Student: The target is a bacterial CULT domain-containing protein: MERTTERGFDLREDRKPEEQTPGRAGVLGEAEGRLLCLACGHPITSLRERISVGGAHQHTFANPAGFVFRIGCFGRAPGCVQAGRPTLEHTWFSGQAWRYALCGGCRTHLGWAFQDVRSGFFGLILDRLLETGGQDPGPSDS

The starting binder is: QLIEEIEIYEEDEGGFIEVEVKVDKEEYKKISEYIKEKLREMGYEVVNEPLQIPDKDKYYLIIIARKKR

Structure prediction before any mutation:
């Protein structure tokens, strides 16, 4: 059930997802909310850094031990530090090696950095982030 | 011998130390507890569950701790 947000979700709403034109910065930059480490408040990234990988921003994956993670994909996560050696073992994104991504302030495990020869991104566990200053619905028109 | 490889990385920001060890899967719990105890004896507080990176029949364990005042 929770997996309905897997990779295929994105474009059920793809009304006009600018798929043919790169630079849809509006989609990525419209929400300027900051994402902080839930445990310690350290700034991790922002909603401007959200990207889609494999056709979706959010993914729900299980690790080999059966724990389930709902992650969001981000192009940059400057508040993270990476730990461990890159490995392809059990990667959720084919061809992309991963390293742990930890909070730079308290070292809480926040997700993974994925990379291949061309690029990299972060898959961050959304339940371990606190969104602040994000896009609230505008004030009610009253 | 319980510990085949050990690498220690010090991080000046925040006073964290990172210990990475390569261990057999059958021994990882015992070695993890041993390292955590040694870190506590040295005045460190372990800050998260050990991270595991699988490599065939072994793990690279990453144990992160912070110096107590």
């Amino acid at each position: 059930m929770e997996r309905t947000t897997e990779r295929g979700f994105d474009l059920r709403e793809d009304r006009k997802p600018e798929e043919q034109t790169p630079g849809r910065a509006g989609v990525l930059g419209e929400a300027e909310g900051r994402l902080l480490c839930l445990a310690c408040g350290h700034p991790i990234t922002s909603l401007r850094e959200r990207i889609s990988v494999g056709g979706a921003h959010q993914h729900t994956f299980a690790n080999p031990a059966g724990f389930v993670f709902r992650i969001g994909c981000f192009g940059r996560a400057p508040g993270c530090v990476q730990a461990g050696r890159p490995t392809l073992e059990h990667t959720w994104f084919s061809g992309q090696a991963w390293r742990y991504a930890l909070c730079g302030g308290c070292r809480t495990h926040l997700g993974w950095a994925f990379q291949d020869v061309r690029s990299g991104f972060f898959g961050l566990i959304l339940d371990r982030l606190l969104e602040t200053g994000g896009q609230d619905p505008g004030p009610s028109d009253s | 011998q319980l510990i085949e490889e050990i690498e220690i990385y010090e991080e000046d920001e925040g006073g964290f130390i990172e210990v990475e060890v390569k261990v057999d899967k059958e021994e990882y719990k015992k070695i993890s507890e041993y390292i955590k105890e040694k870190l506590r004896e040295m005045g460190y507080e372990v800050v998260n569950e050990p991270l595991q990176i699988p490599d065939k029949d072994k793990y690279y364990l990453i144990i992160i701790a912070r110096k107590k005042r």

Tutor: The complexes are modelled, so every structure and binding outcome here is a prediction, not a measurement.

Student: Binder V47 grazes target C106 and R107, and P54 rests against target E89. Is V47Y+P54W bad news for binding?

Tutor: Yes, predicted binding suffers badly, and no reliable pose emerges. Either large ring might crowd the site. The starting design remains the template, our best so far.

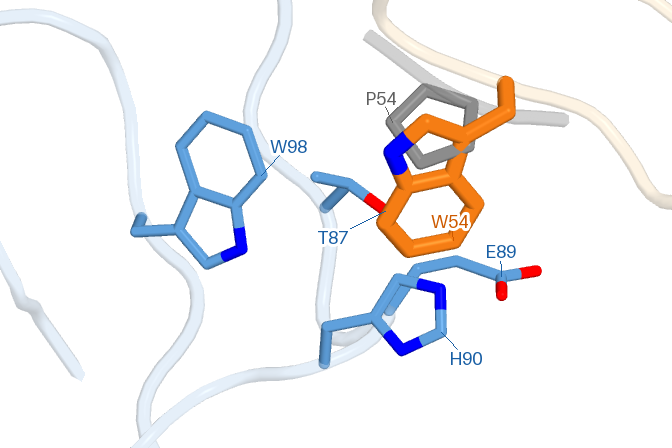
P54W overlaid on the earlier pose, with the old side chain gray, the new one orange and target T87, E89, H90 and W98 blue. Each close-up shows one of several predicted models, with close polar atoms joined by dashes; some don't hold up in repeat predictions, and the text doesn't count them.

Student: Binder E7 has no steady contact, while I64 touches target R107. Does E7P+I64V favour binding?

Tutor: It disfavours predicted binding. V64 still touches R107, but binder I62 loses target A83. Proline lacks a backbone NH and may disrupt the first strand.

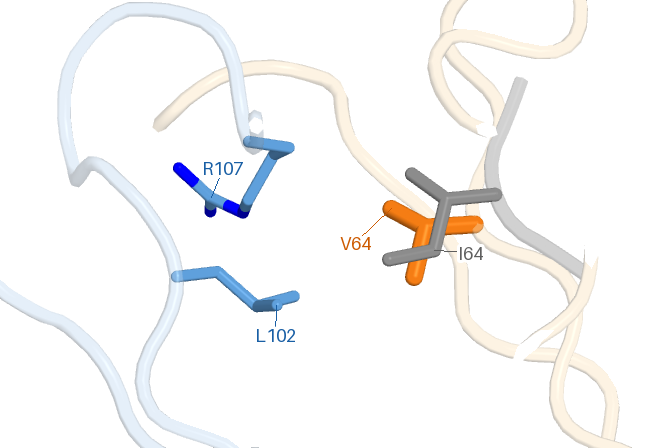
I64V beside target L102 and R107.

Student: Binder F16 lies against target G105, C106 and R107, E20 grazes target R85, and L51 meets target Y100 and L102. Is F16W+E20R+L51S worth it?

Tutor: Probably not; binding is predicted to fall sharply, with no dependable pose. Losing leucine's nonpolar surface could contribute, as could placing arginine near R85.

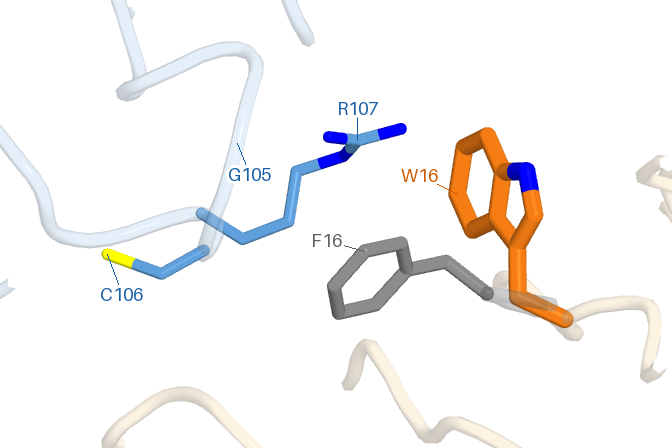
F16W overlaid on the earlier pose, beside target G105, C106 and R107.

Student: Binder P50, in the third strand, has no steady contact. Is P50L bad news?

Tutor: No, predicted binding rises, making this the template. The pose shifts, and L50 takes over packing against target Y100 and L102 from binder L51, which replaces Q52 in backbone hydrogen bonding to Y100. Binder E5 gains a salt bridge to target R85, and E20 a hydrogen bond to target G84's backbone. Leucine probably suits both the strand and this hydrophobic patch better.

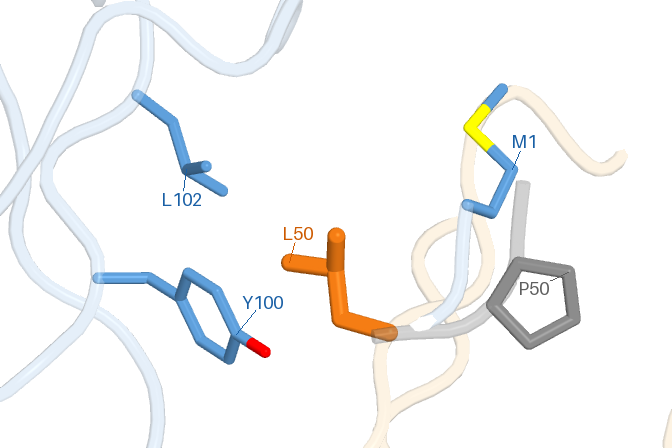
P50L beside target Y100 and L102.

Student: Binder F16 touches target C106 and R107, while Y60 packs against and hydrogen-bonds to target R85. Does F16E+Y60D favour binding?

Tutor: It strongly disfavours predicted binding, leaving no credible pose. Acids apparently cannot replace both rings, even beside arginines.

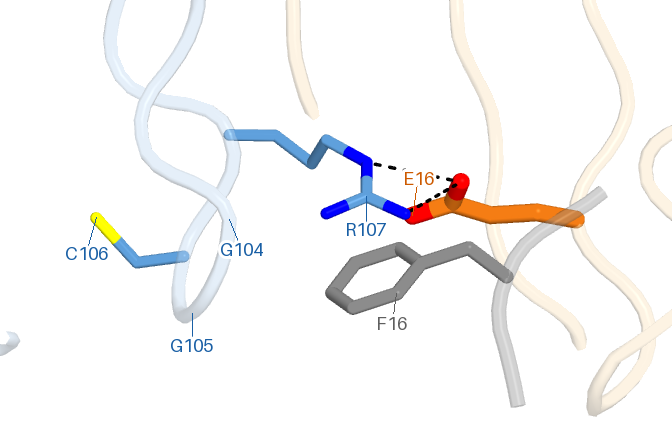
F16E beside target G105, C106 and R107.

Student: Binder E20 bonds to target G84 and R85, L51's backbone to target Y100, and Y60 to R85. Is E20V+L51N+Y60E worthwhile?

Tutor: Probably not; a large drop is predicted. V20 loses its contacts, N51 keeps the backbone bond, and E60 packs against R85 with a salt bridge. That bridge may be a poor substitute for tyrosine, though no replacement is isolated.

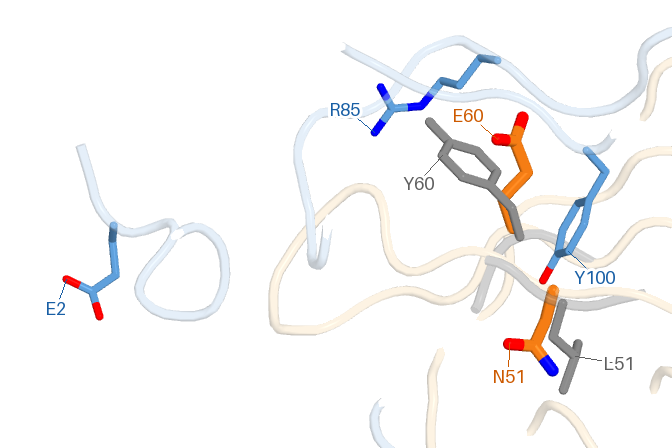
L51N+Y60E beside target R85 and Y100.

Student: Binder F16 covers target C106 and R107, and I62 meets target A83, G84 and Y100. Does F16I+I62W hurt?

Tutor: Yes, predicted binding suffers greatly, without a trustworthy pose. Tryptophan may be too bulky at 62, and isoleucine may cover R107 poorly.

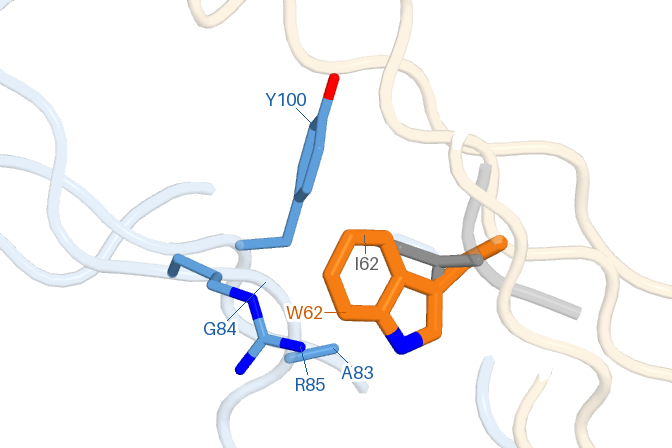
I62W beside target A83, G84 and Y100.

Student: Given those I62 contacts and L51's backbone bond to target Y100, does L51N+I62Y favour binding?

Tutor: It disfavours predicted binding. N51 keeps the bond, but the pose shifts and Y62 touches only target G84. Binder E20 loses its G84 bond, and Q52 its Y100 packing. The larger ring probably fits poorly.

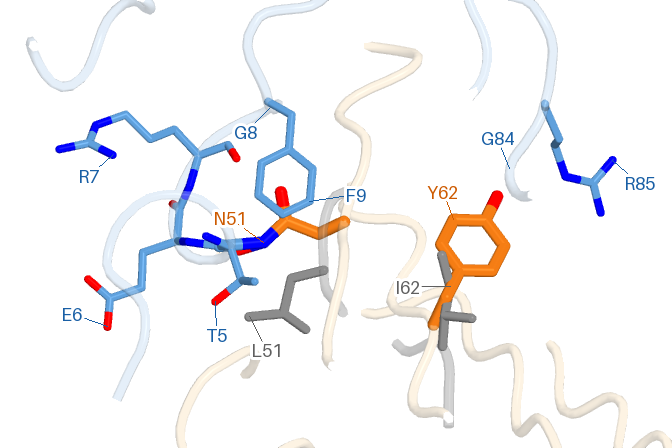
L51N+I62Y with target residues including G84 and R85.

Student: Binder Q52 lies against target G84, W98 and Y100 and hydrogen-bonds to target R85's backbone. Is Q52L worth it?

Tutor: Probably not; predicted binding falls steeply. L52 retains only W98 and Y100, and binder E20 and Y60 lose their hydrogen bonds to the target. Glutamine's amide likely anchors this region in a way leucine cannot.

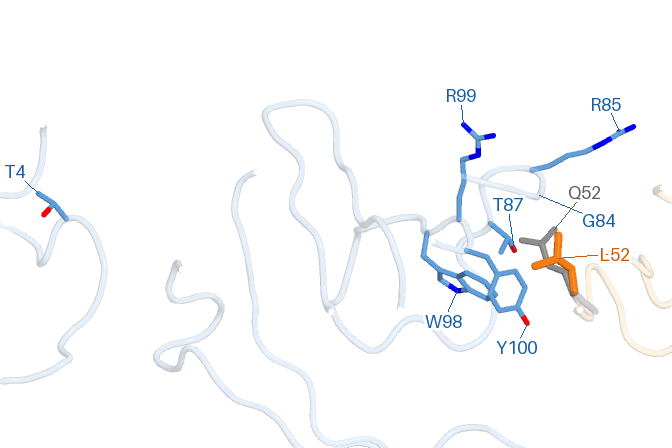
Q52L beside target G84, R85, W98 and Y100.

Student: Binder E49 has no steady contact, whereas Q52 has those just described. Is E49W+Q52E bad news?

Tutor: Yes, modelled binding suffers severely, and the pose is uncertain. Glutamate cannot donate glutamine's hydrogen bond, a plausible cause, although W49 may contribute.

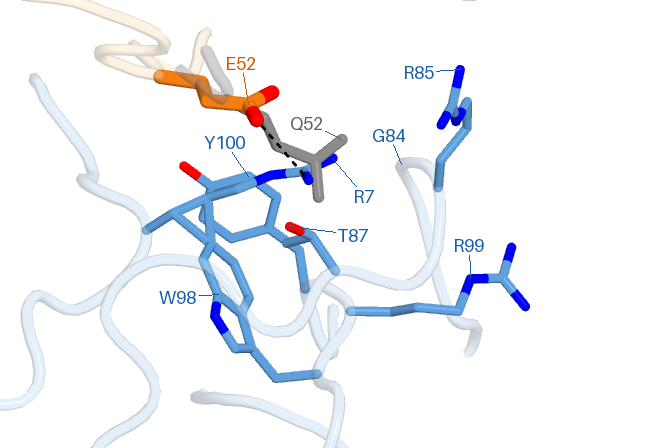
Q52E beside target R85, W98 and Y100.

Student: Binder loop residue D12 salt-bridges target R107, F16 touches target C106 and R107, and E49 lacks a partner. Does D12E+F16D+E49M favour binding?

Tutor: It disfavours predicted binding. E12 and M49 make no steady contact, while D16 packs against and salt-bridges R107. Binder E18, V47 and I64 gain contacts with target G84, R107 and L102 respectively, but these may not repay the lost ring and D12 bridge.

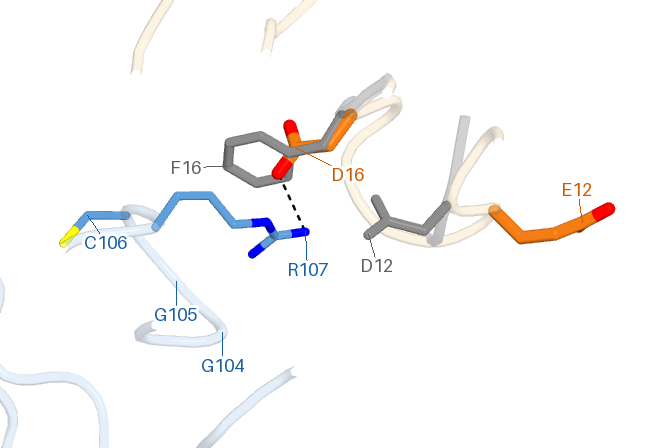
D12E+F16D beside target C106 and R107.

Student: Is D12W+E49N+L51I worthwhile? Again, D12 pairs with target R107, E49 is free, and L51 bonds to target Y100.

Tutor: Not for binding; little change is expected, so the template stays. W12 loses the bridge, N49 grazes target E2, and I51 keeps the backbone bond while touching target T5. The D12 bridge seems dispensable.

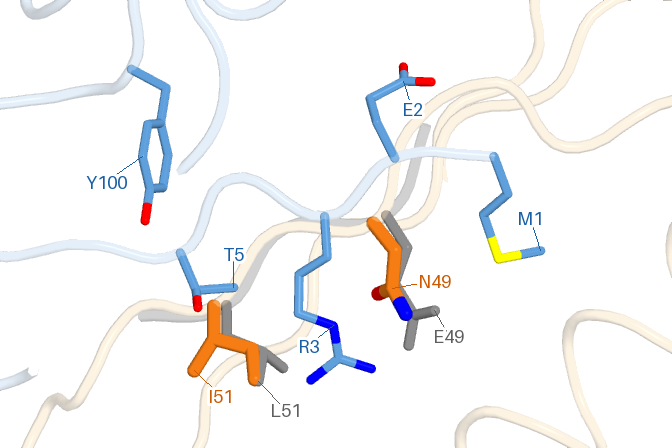
E49N+L51I beside target E2, T5 and Y100.

Student: Binder L51 bonds to target Y100, I62 meets target A83, G84 and Y100, and R66 hydrogen-bonds to target G105's backbone. Does L51K+I62Y+R66M hurt?

Tutor: Yes, predicted binding suffers heavily, with no reliable pose. A ring at 62 is again suspect, though the other replacements may share the blame.

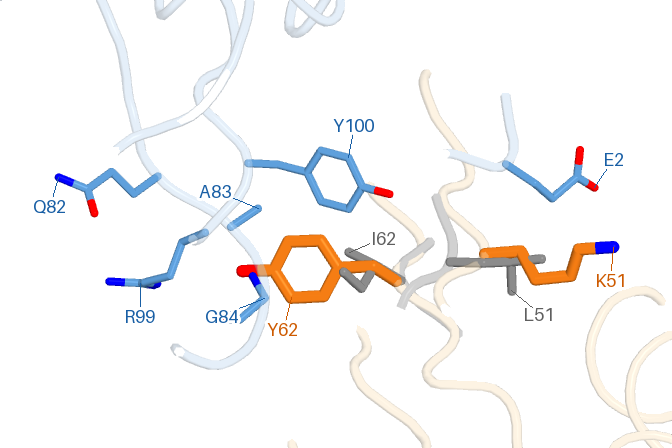
L51K+I62Y overlaid on the earlier pose, beside target A83, G84 and Y100.

Student: Binder E20 bonds to target G84 and salt-bridges target R85, while loop residue D55 has no steady contact. Does E20N+D55S favour binding?

Tutor: It favours predicted binding and becomes the template. Neither new residue holds a contact, though binder L50 gains target H109. The contacts do not readily explain the improvement.

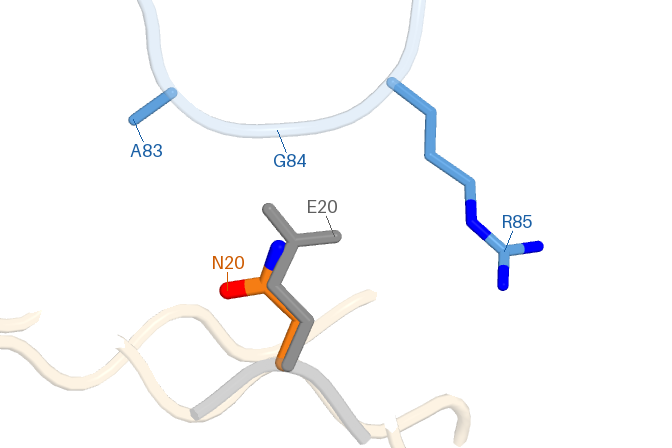
E20N beside target A83, G84 and R85.

Student: Binder E27 in the helix and K56 in a loop lack steady contacts, and L51 bonds to target Y100. Is E27N+L51M+K56E worth it?

Tutor: Not for binding; this step is predicted to be about neutral, and the template stands. Only M51 makes contact, keeping a backbone bond that presumably needs no particular side chain.

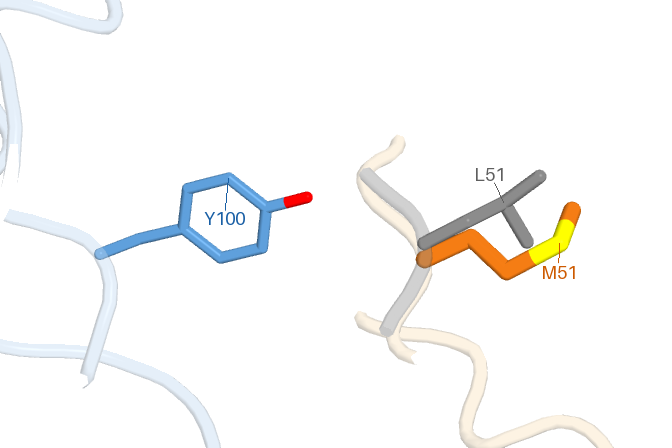
L51M beside target Y100.

Student: Binder E11 salt-bridges target R107, while D24 and D57 have no steady partners. Is E11D+D24K+D57K bad news?

Tutor: No, predicted binding rises, giving a new template. D11 keeps the bridge, and neither lysine makes steady contact. The shorter acid or reduced negative charge might help, but the contacts leave the cause open.

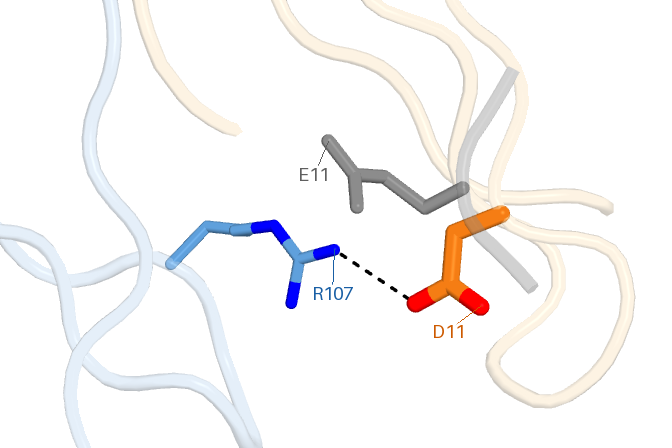
E11D beside target R107.

Student: Which design comes out best overall?

Tutor: The one carrying P50L, E20N+D55S and E11D+D24K+D57K, predicted to bind far better than the start, with a confidently modelled interface: QLIEEIEIYEDDEGGFIEVNVKVKKEEYKKISEYIKEKLREMGYEVVNELLQIPSKKKYYLIIIARKKR

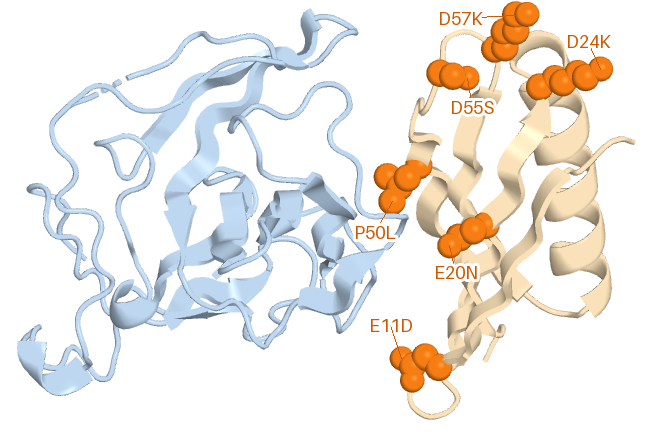
The final complex, with the target pale blue, the binder pale orange and side chains that differ from the start as orange spheres.

Student: What does this target want from a binder?

Tutor: The predictions favour leucine at binder position 50, against target Y100 and L102, and glutamine at 52, combining packing with a hydrogen bond to target R85's backbone. Single replacements support both. Position 51 contributes mainly its backbone and appears to tolerate isoleucine or methionine.

With less certainty, they favour surrounding the target's arginines with both packing and acids. Binder F16, I64 and D11 meet target R107, whose backbone bonds to binder N48, while binder Y60, E5 and E7 meet target R85. Isoleucine at 62 suits the surface formed by target A83, G84 and Y100.

The predictions argue against losing the amide at 52. From combined replacements, they also discourage large rings at 62, trading F16 or Y60 for acids, and putting proline in the first strand.